User: The target is UPF0147 protein MA03_06815 from Thermofilaceae: MAQEMAPQVRTAIEILKQIADDRGVPRNIRRVATEAIEILMDNKMSTGLRAATVISKLDEVSTDPNMPLFARTKIWQVTSLLEQVKD

The starting antibody Fv, numbered sequentially along each chain, is: VH: EVQLVESGPALVKPTQTLTLTCSFSGFSPKKSIRFISWIRQPPGKALEWLALIASNGDDEYITYSSSLKTRLTISKDTSKSQVVLTMTNMDPVDTATYYCARIDITSFSIGGGPNLWGRGTLVTVSS VL: QPVLTQPPSASGTPGQRVTISCSGSSSFIEFTHISWYQQVPGTAPKLLIYGNRNRPSGVPDRFSGSKSATSASLAISGLQSEDEADYYCAALDFGGELVTVFGGGTKLTVL

Computed backbone of the complex, before any changes:
């Protein structure tokens, strides 16, 4: 019954939760991470569309000079995982 | 057009300290996050990464090749748009072309390595 | 530190398609974006592919890149004599220290 989630999407959600829950990360970046998780969990979109939409969403903060480096590297890991996801 | 320019001595003697400067020519907008790397290439051999400096506002992150870290220091001079590499105790095996290179982060779907390279500067360590 | 492994050499004749592999552990390759560089002898490396498969402006579409969980690949279709060069894959290691990793390089000979 439950649709099996691609391993890359599952891992991406775990990494995004670490960002969303980290008070060392600015509020706007934590919000983008939370919104990305919601998109990845949206059953009404194909998995490939979820992945592409999240990559675009994360780019909204890609040049923010206030993003801590550890958050930046985690987001890079997320986009690397999601680029492997195809329909 | 933005360019990276390496400067430093073409010849050093064994045991001397090498100092290389990477200067940015031209103006770069603040729309990207930039990591600066030093890479070397001994004649006829592979590229070897040496050091990276990344800055994010007031924060700085520095990392070095593990095999060379006791000999390397990287720093930046924000007032001059320069990055400086120092390598101590030079040896003839350190003869190489030294490059500075930049990783521009404009999106998280772009990455993996330097996208802008200087021309390189040959440093010969002669006994 | 992570390692990217390339074959030391590759060859082809004009008009052929050649692929150059870049392999590493899944714990590294899966979490990074791969770039590819062309280096003509005596010159600085030139960015050929970034973000696994994207071409910068001015790079012909006969160069293409791809990535799987454990490897990346550069393909050159319609091989030309000017493609004779060294080719390197590279990545940043996001798993801790932001180490830049280069493959060992592949010398491509056009026969």
């Amino acid at each position: 019954m439950a649709q099996e989630m691609a391993p890359q999407v599952r891992t991406a959600i775990e990494i995004l939760k670490q960002i969303a829950d980290d008070r060392g990360v600015p509020r706007n970046i934590r919000r983008v991470a939370t919104e990305a998780i919601e998109i990845l969990m949206d059953n009404k979109m194909s998995t490939g569309l979820r992945a592409a939409t999240v990559i675009s969403k994360l780019d909204e903060v890609s040049t923010d000079p206030n993003m801590p480096l550890f958050a930046r590297t985690k987001i890079w890991q997320v986009t690397s995982l999601l680029e492997q996801v195809k329909d | 057009e933005v360019q990276l320019v390496e400067s430093g001595p073409a010849l050093v003697k064994p045991t001397q300290t090498l100092t290389l400067t990477c200067s940015f020519s031209g103006f770069s907008p603040k729309k990207s996050i930039r990591f600066i790397s030093w890479i070397r290439q001994p004649p006829g051999k592979a590229l070897e990464w040496l050091a990276l400096i990344a800055s994010n506002g007031d924060d700085e992150y520095i990392t070095y090749s593990s095999s060379l870290k006791t000999r390397l220091t990287i720093s930046k001079d924000t007032s001059k748009s320069q990055v400086v590499l120092t390598m101590t105790n030079m040896d003839p095996v350190d003869t190489a072309t030294y490059y500075c290179a930049r990783i521009d982060i404009t999106s998280f779907s772009i990455g993996g390595g330097p996208n802008l390279w200087g021309r390189g500067t040959l440093v010969t360590v002669s006994s | 530190q992570p390692v990217l492994t390339q074959p030391p050499s590759a060859s082809g004749t004009p008009g052929q398609r050649v692929t150059i592999s870049c392999s590493g552990s899944s714990s590294f390759i899966e979490f990074t974006h791969i770039s590819w560089y062309q280096q003509v002898p005596g010159t600085a490396p030139k960015l050929l592919i970034y973000g696994n498969r994207n071409r910068p402006s001015g790079v012909p579409d006969r160069f293409s890149g791809s990535k799987s969980a454990t490897s990346a690949s550069l393909a050159i279709s319609g091989l030309q004599s000017e493609d004779e060069a060294d080719y390197y894959c590279a990545a940043l290691d996001f798993g801790g220290e932001l180490v830049t990793v280069f493959g060992g390089g592949t010398k491509l000979t056009v026969l």

Every structure and binding outcome here is predicted, not measured. In the first round, what do heavy-chain T106I and light-chain T32S and G51L do?

Reply: Predicted affinity falls. Originally, the backbones of heavy-chain T106 and light-chain T32 hydrogen-bond to target S62 and S80 respectively, and light-chain G51 grazes target E83. The variant cannot be placed reliably, so contacts don't explain the loss. The starting design remains the baseline.

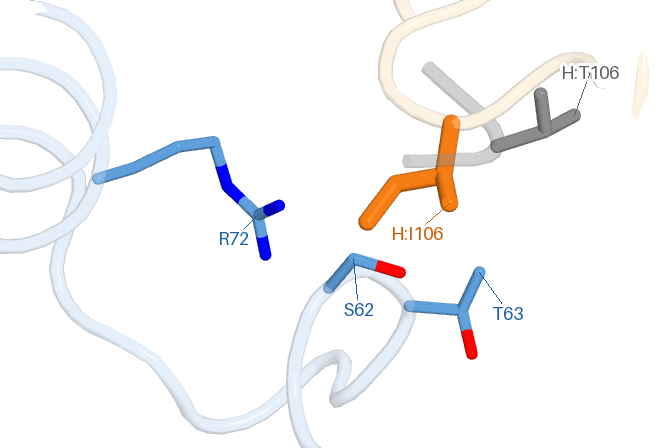
Heavy-chain T106I overlaid on the earlier pose near target S62, T63 and R72, with the old side chain gray, the new orange and target residues blue. In every panel, a dashed line is a polar contact in that particular model; the text follows the consensus of the predictions, so the two can differ.

User: What about heavy-chain S107A and G111D?

Reply: The calculation disfavors them. Heavy-chain S107 lightly touches target D59, S62 and W76, and heavy-chain G111 skims that tryptophan. No dependable pose emerges afterward, and neither swap can be singled out.

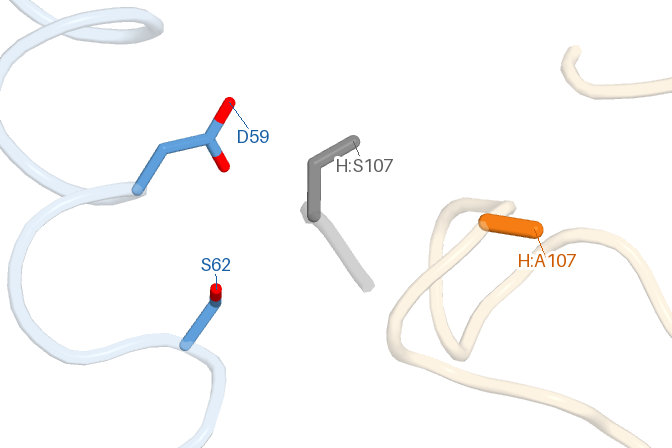
Heavy-chain S107A overlaid on the earlier pose, beside target D59 and S62.

User: And light-chain H33N alone?

Reply: Predicted affinity rises sharply, making this the baseline. The CDR-L1 histidine lies against target T79, S80 and E83, hydrogen-bonding to the first two. Asparagine bonds instead to target E83 and Q84, so a compact amide may suit this polar helix surface better. Elsewhere, heavy-chain F35 reaches target T73 and heavy-chain D59 bonds to the backbone of target L69, although heavy-chain N56 loses its bond to target M67.

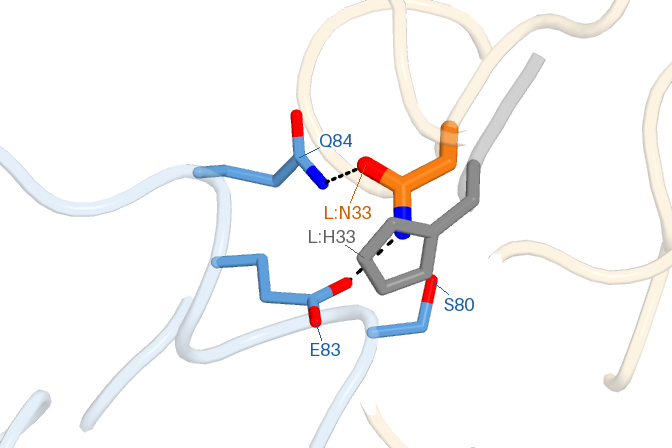
Light-chain H33N near target S80, E83 and Q84, with the old binder overlaid on the new pose.

User: How do heavy-chain I105V and S107D fare?

Reply: They are strongly disfavored by the calculation. In the baseline's CDR-H3, I105 rests on target W76 and S107 now hydrogen-bonds to target D59. Trimming the first and acidifying the second could spoil both contacts, but there is no trustworthy pose to confirm it.

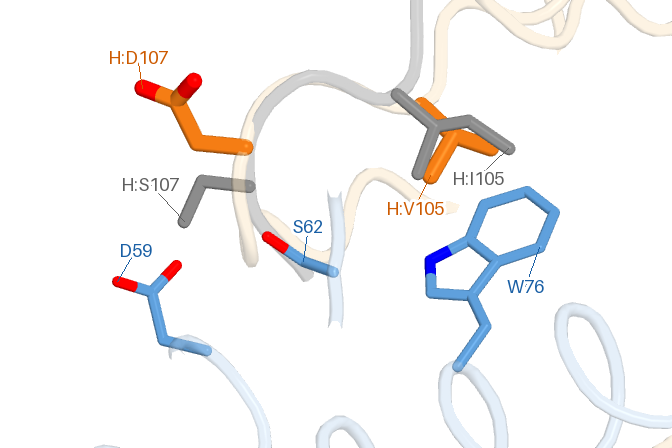
Heavy-chain S107D and I105V with target D59, S62 and W76.

User: What comes of heavy-chain E60D with light-chain F31L?

Reply: Predicted affinity rises, and both swaps join the baseline. Leucine keeps phenylalanine's contacts with target P7, Q8 and L81 and adds a backbone hydrogen bond to target Q84, while light-chain N33 trades its bond to target E83 for one to the S80 backbone. Either acid at heavy-chain 60 only brushes target L69. The smaller hydrophobe may help CDR-L1 settle, though its effect isn't isolated.

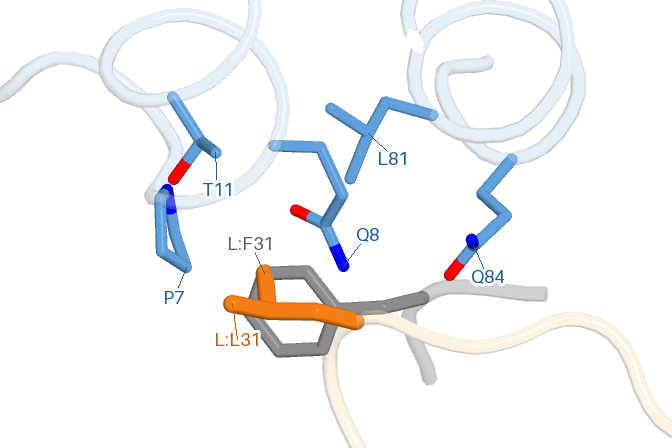
Light-chain F31L among target P7, Q8, T11, L81 and Q84.

User: What does heavy-chain S107D do by itself?

Reply: Predicted affinity drops steeply. Serine's hydrogen bond to target D59 disappears, and aspartate finds no lasting partner. The likely reason is that a hydroxyl can donate a hydrogen bond to that carboxylate, whereas another carboxylate repels it.

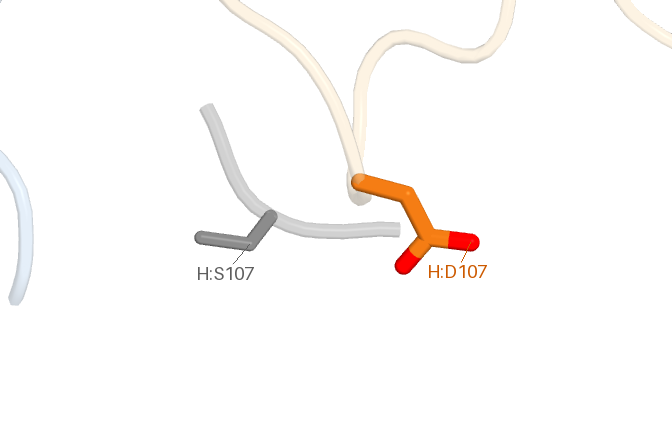
Heavy-chain S107D, with the old binder overlaid on the new pose and no target residue close enough to draw.

User: Suppose the swaps are heavy-chain A54I, D58Y and F108G?

Reply: That set is disfavored by the calculation. In CDR-H3, F108 nestles against target S62, I75, W76 and T79, where glycine keeps only glancing contact. In CDR-H2, position 54 goes from grazing target L69 to leaning on W76, and position 58 has no stable contact either way. Losing the ring plausibly outweighs the new packing.

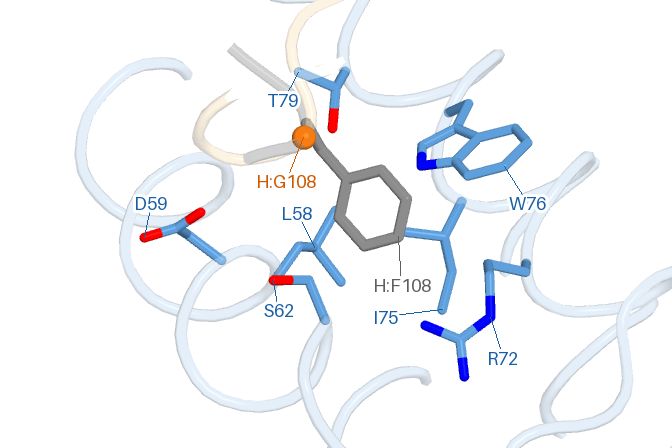
Heavy-chain F108G with target L58, D59, S62, R72, I75, W76 and T79.

User: And light-chain L31D?

Reply: It brings a large fall in predicted affinity. Leucine covers target P7, Q8 and L81, and the aspartate variant has no reliable pose. Burying a charge against this partly nonpolar patch is probably costly.

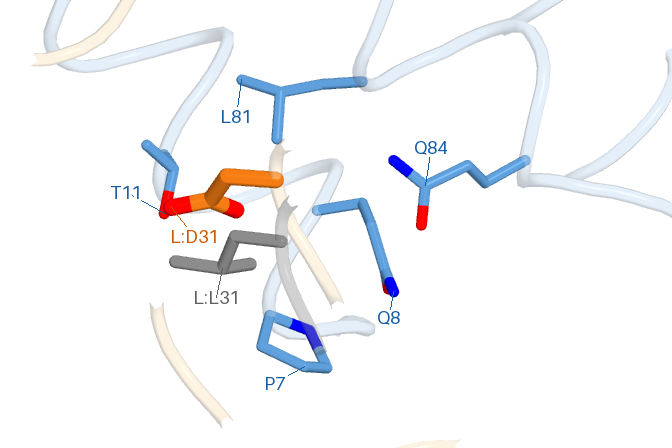
Light-chain L31D overlaid on the earlier pose, near target P7, Q8, T11, L81 and Q84.

User: How does a round with heavy-chain F35L and G112K go?

Reply: Predicted affinity declines. The CDR-H1 phenylalanine spans target T73 and W76, while leucine reaches only W76. Lysine gives up glycine's faint touch on that tryptophan, which also loses heavy-chain I103 and light-chain L92. Looser packing there may be responsible, despite a new contact from heavy-chain I33.

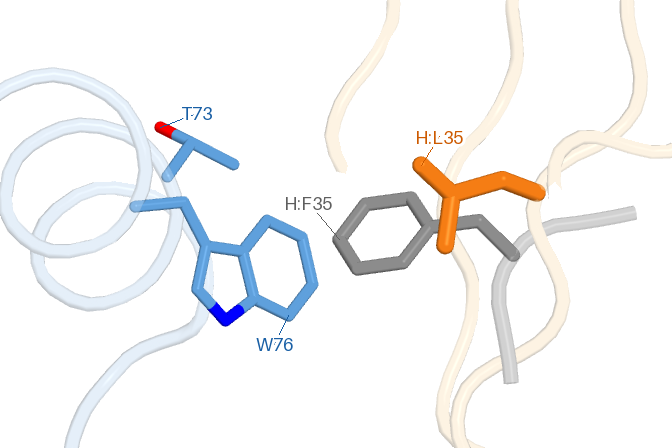
Heavy-chain F35L beside target T73 and W76.

User: What about heavy-chain A54I, S107D and G111N?

Reply: The calculation heavily disfavors them. Isoleucine meets target L69 and W76, where alanine merely skims L69, and asparagine gives the previously unengaged position 111 a hydrogen bond to target E83. But serine's bond to target D59 is lost again, and given its effect alone, S107D could account for the result.

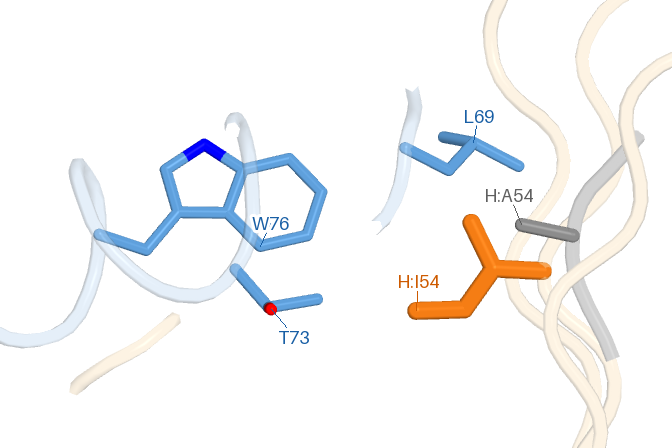
Heavy-chain A54I with target L69, T73 and W76.

User: And heavy-chain D58Y and F108G with light-chain R53G?

Reply: Predicted affinity falls a long way. Removing the light-chain arginine relieves a like-charge pairing with target K86, and the new tyrosine just reaches target P65. However, the phenylalanine's packing vanishes, the pose shifts, and heavy-chain F35 and I103 leave target W76. A new salt bridge from heavy-chain K31 to target D59 apparently cannot compensate.

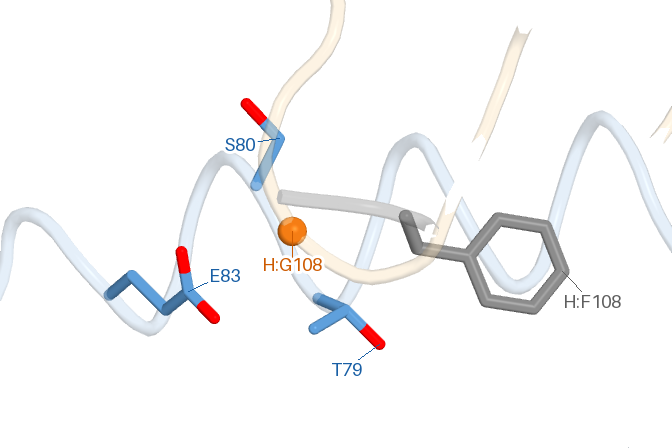
Heavy-chain F108G near target T79, S80 and E83, with the old binder overlaid on the new pose.

User: What happens with heavy-chain F35W and light-chain L31K?

Reply: This pair is strongly disfavored by the calculation. Tryptophan might crowd phenylalanine's place on target T73 and W76, and lysine brings charge to leucine's place on target P7, Q8 and L81. Without a credible pose, both explanations remain conjecture.

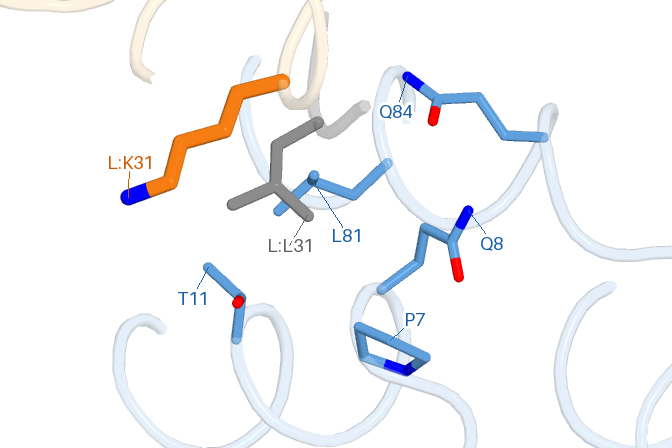
Light-chain L31K among target P7, Q8, T11, L81 and Q84.

User: How about heavy-chain D58Y with light-chain T32S and E97G?

Reply: The calculation favors them, and all three enter the baseline. Unlike the unengaged aspartate, tyrosine lies against target loop residues P65 and N66 and hydrogen-bonds to the P65 backbone. Light-chain 32 still only grazes target Q84, and light-chain 97 still lacks a stable contact. The tyrosine seems the likeliest contributor, but no round isolates it, and both its earlier, disfavored appearances include heavy-chain F108G.

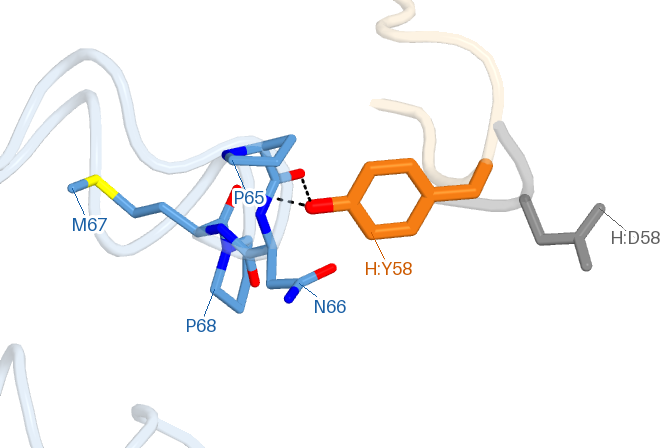
Heavy-chain D58Y beside target P65, N66, M67 and P68.

User: What do heavy-chain I105V and light-chain S32T and N33K give?

Reply: Lower predicted affinity. Lysine forms a salt bridge with target E83 but gives up asparagine's bond to the target S80 backbone, and light-chain L31 loses its hold on target T11 and Q84. Valine still meets target W76, and threonine skims target Q84 as serine does. The long lysine may unsettle CDR-L1, though the other swaps could contribute.

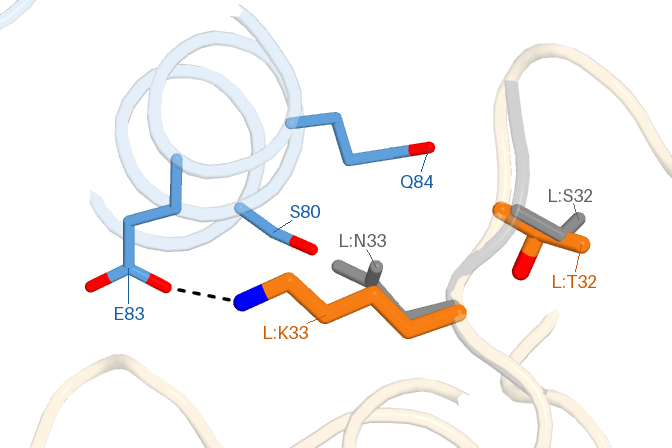
Light-chain N33K and S32T with target S80, E83 and Q84.

User: And heavy-chain A54G and Y61E with light-chain L98Y?

Reply: Predicted affinity falls sharply. Heavy-chain Y61 covers target L69, F70 and T73, whereas glutamate hardly reaches L69. Glycine loses alanine's slight touch there, and heavy-chain D59 lets go too. The light-chain tyrosine keeps leucine's packing on target T73 and W76 and adds a hydrogen bond to T73, but uncovering the hydrophobic patch probably costs more.

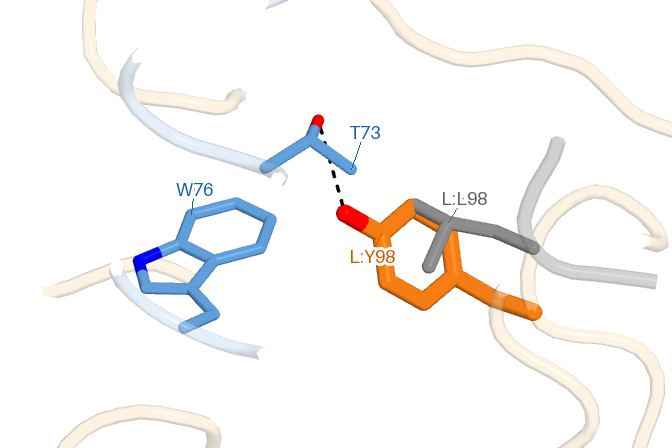
Light-chain L98Y beside target T73 and W76.

User: Which design is best overall, and what does this target want?

Reply: The best carries heavy-chain D58Y and E60D with light-chain F31L, T32S, H33N and E97G. Its modelled interface is confident, and its predicted affinity is far above the start's: VH: EVQLVESGPALVKPTQTLTLTCSFSGFSPKKSIRFISWIRQPPGKALEWLALIASNGYDDYITYSSSLKTRLTISKDTSKSQVVLTMTNMDPVDTATYYCARIDITSFSIGGGPNLWGRGTLVTVSS VL: QPVLTQPPSASGTPGQRVTISCSGSSSFIELSNISWYQQVPGTAPKLLIYGNRNRPSGVPDRFSGSKSATSASLAISGLQSEDEADYYCAALDFGGGLVTVFGGGTKLTVL

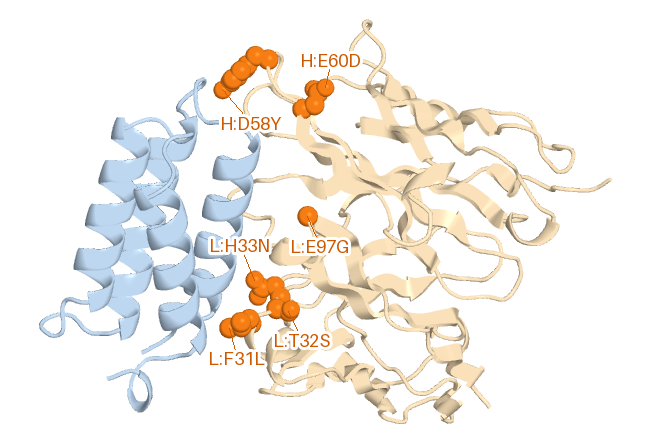
The whole final complex, target pale blue and binder pale orange, with side chains that differ from the start as orange spheres.

The predictions favor hydrophobic cover for target W76, supplied by heavy-chain I103 and I105 and light-chain L92, F94 and L98. They also favor designs with aromatics at heavy-chain 35 against target T73, at 61 against target L69 and F70, and at 58 against target P65 and N66, although that evidence comes from combined swaps.

Single swaps give the clearest preferences: a small amide at light-chain 33 near target S80 and Q84, leucine over aspartate at light-chain 31 beside target P7 and L81, and serine over aspartate at heavy-chain 107.

The calculation disfavors designs with charge at light-chain 31 or 33, or an acid at heavy-chain 61 or 107. It also disfavors those with glycine at heavy-chain 108, even though F108 is not among the final design's main contacts. An extra hydrogen bond or salt bridge is not expected to help when existing packing is sacrificed for it.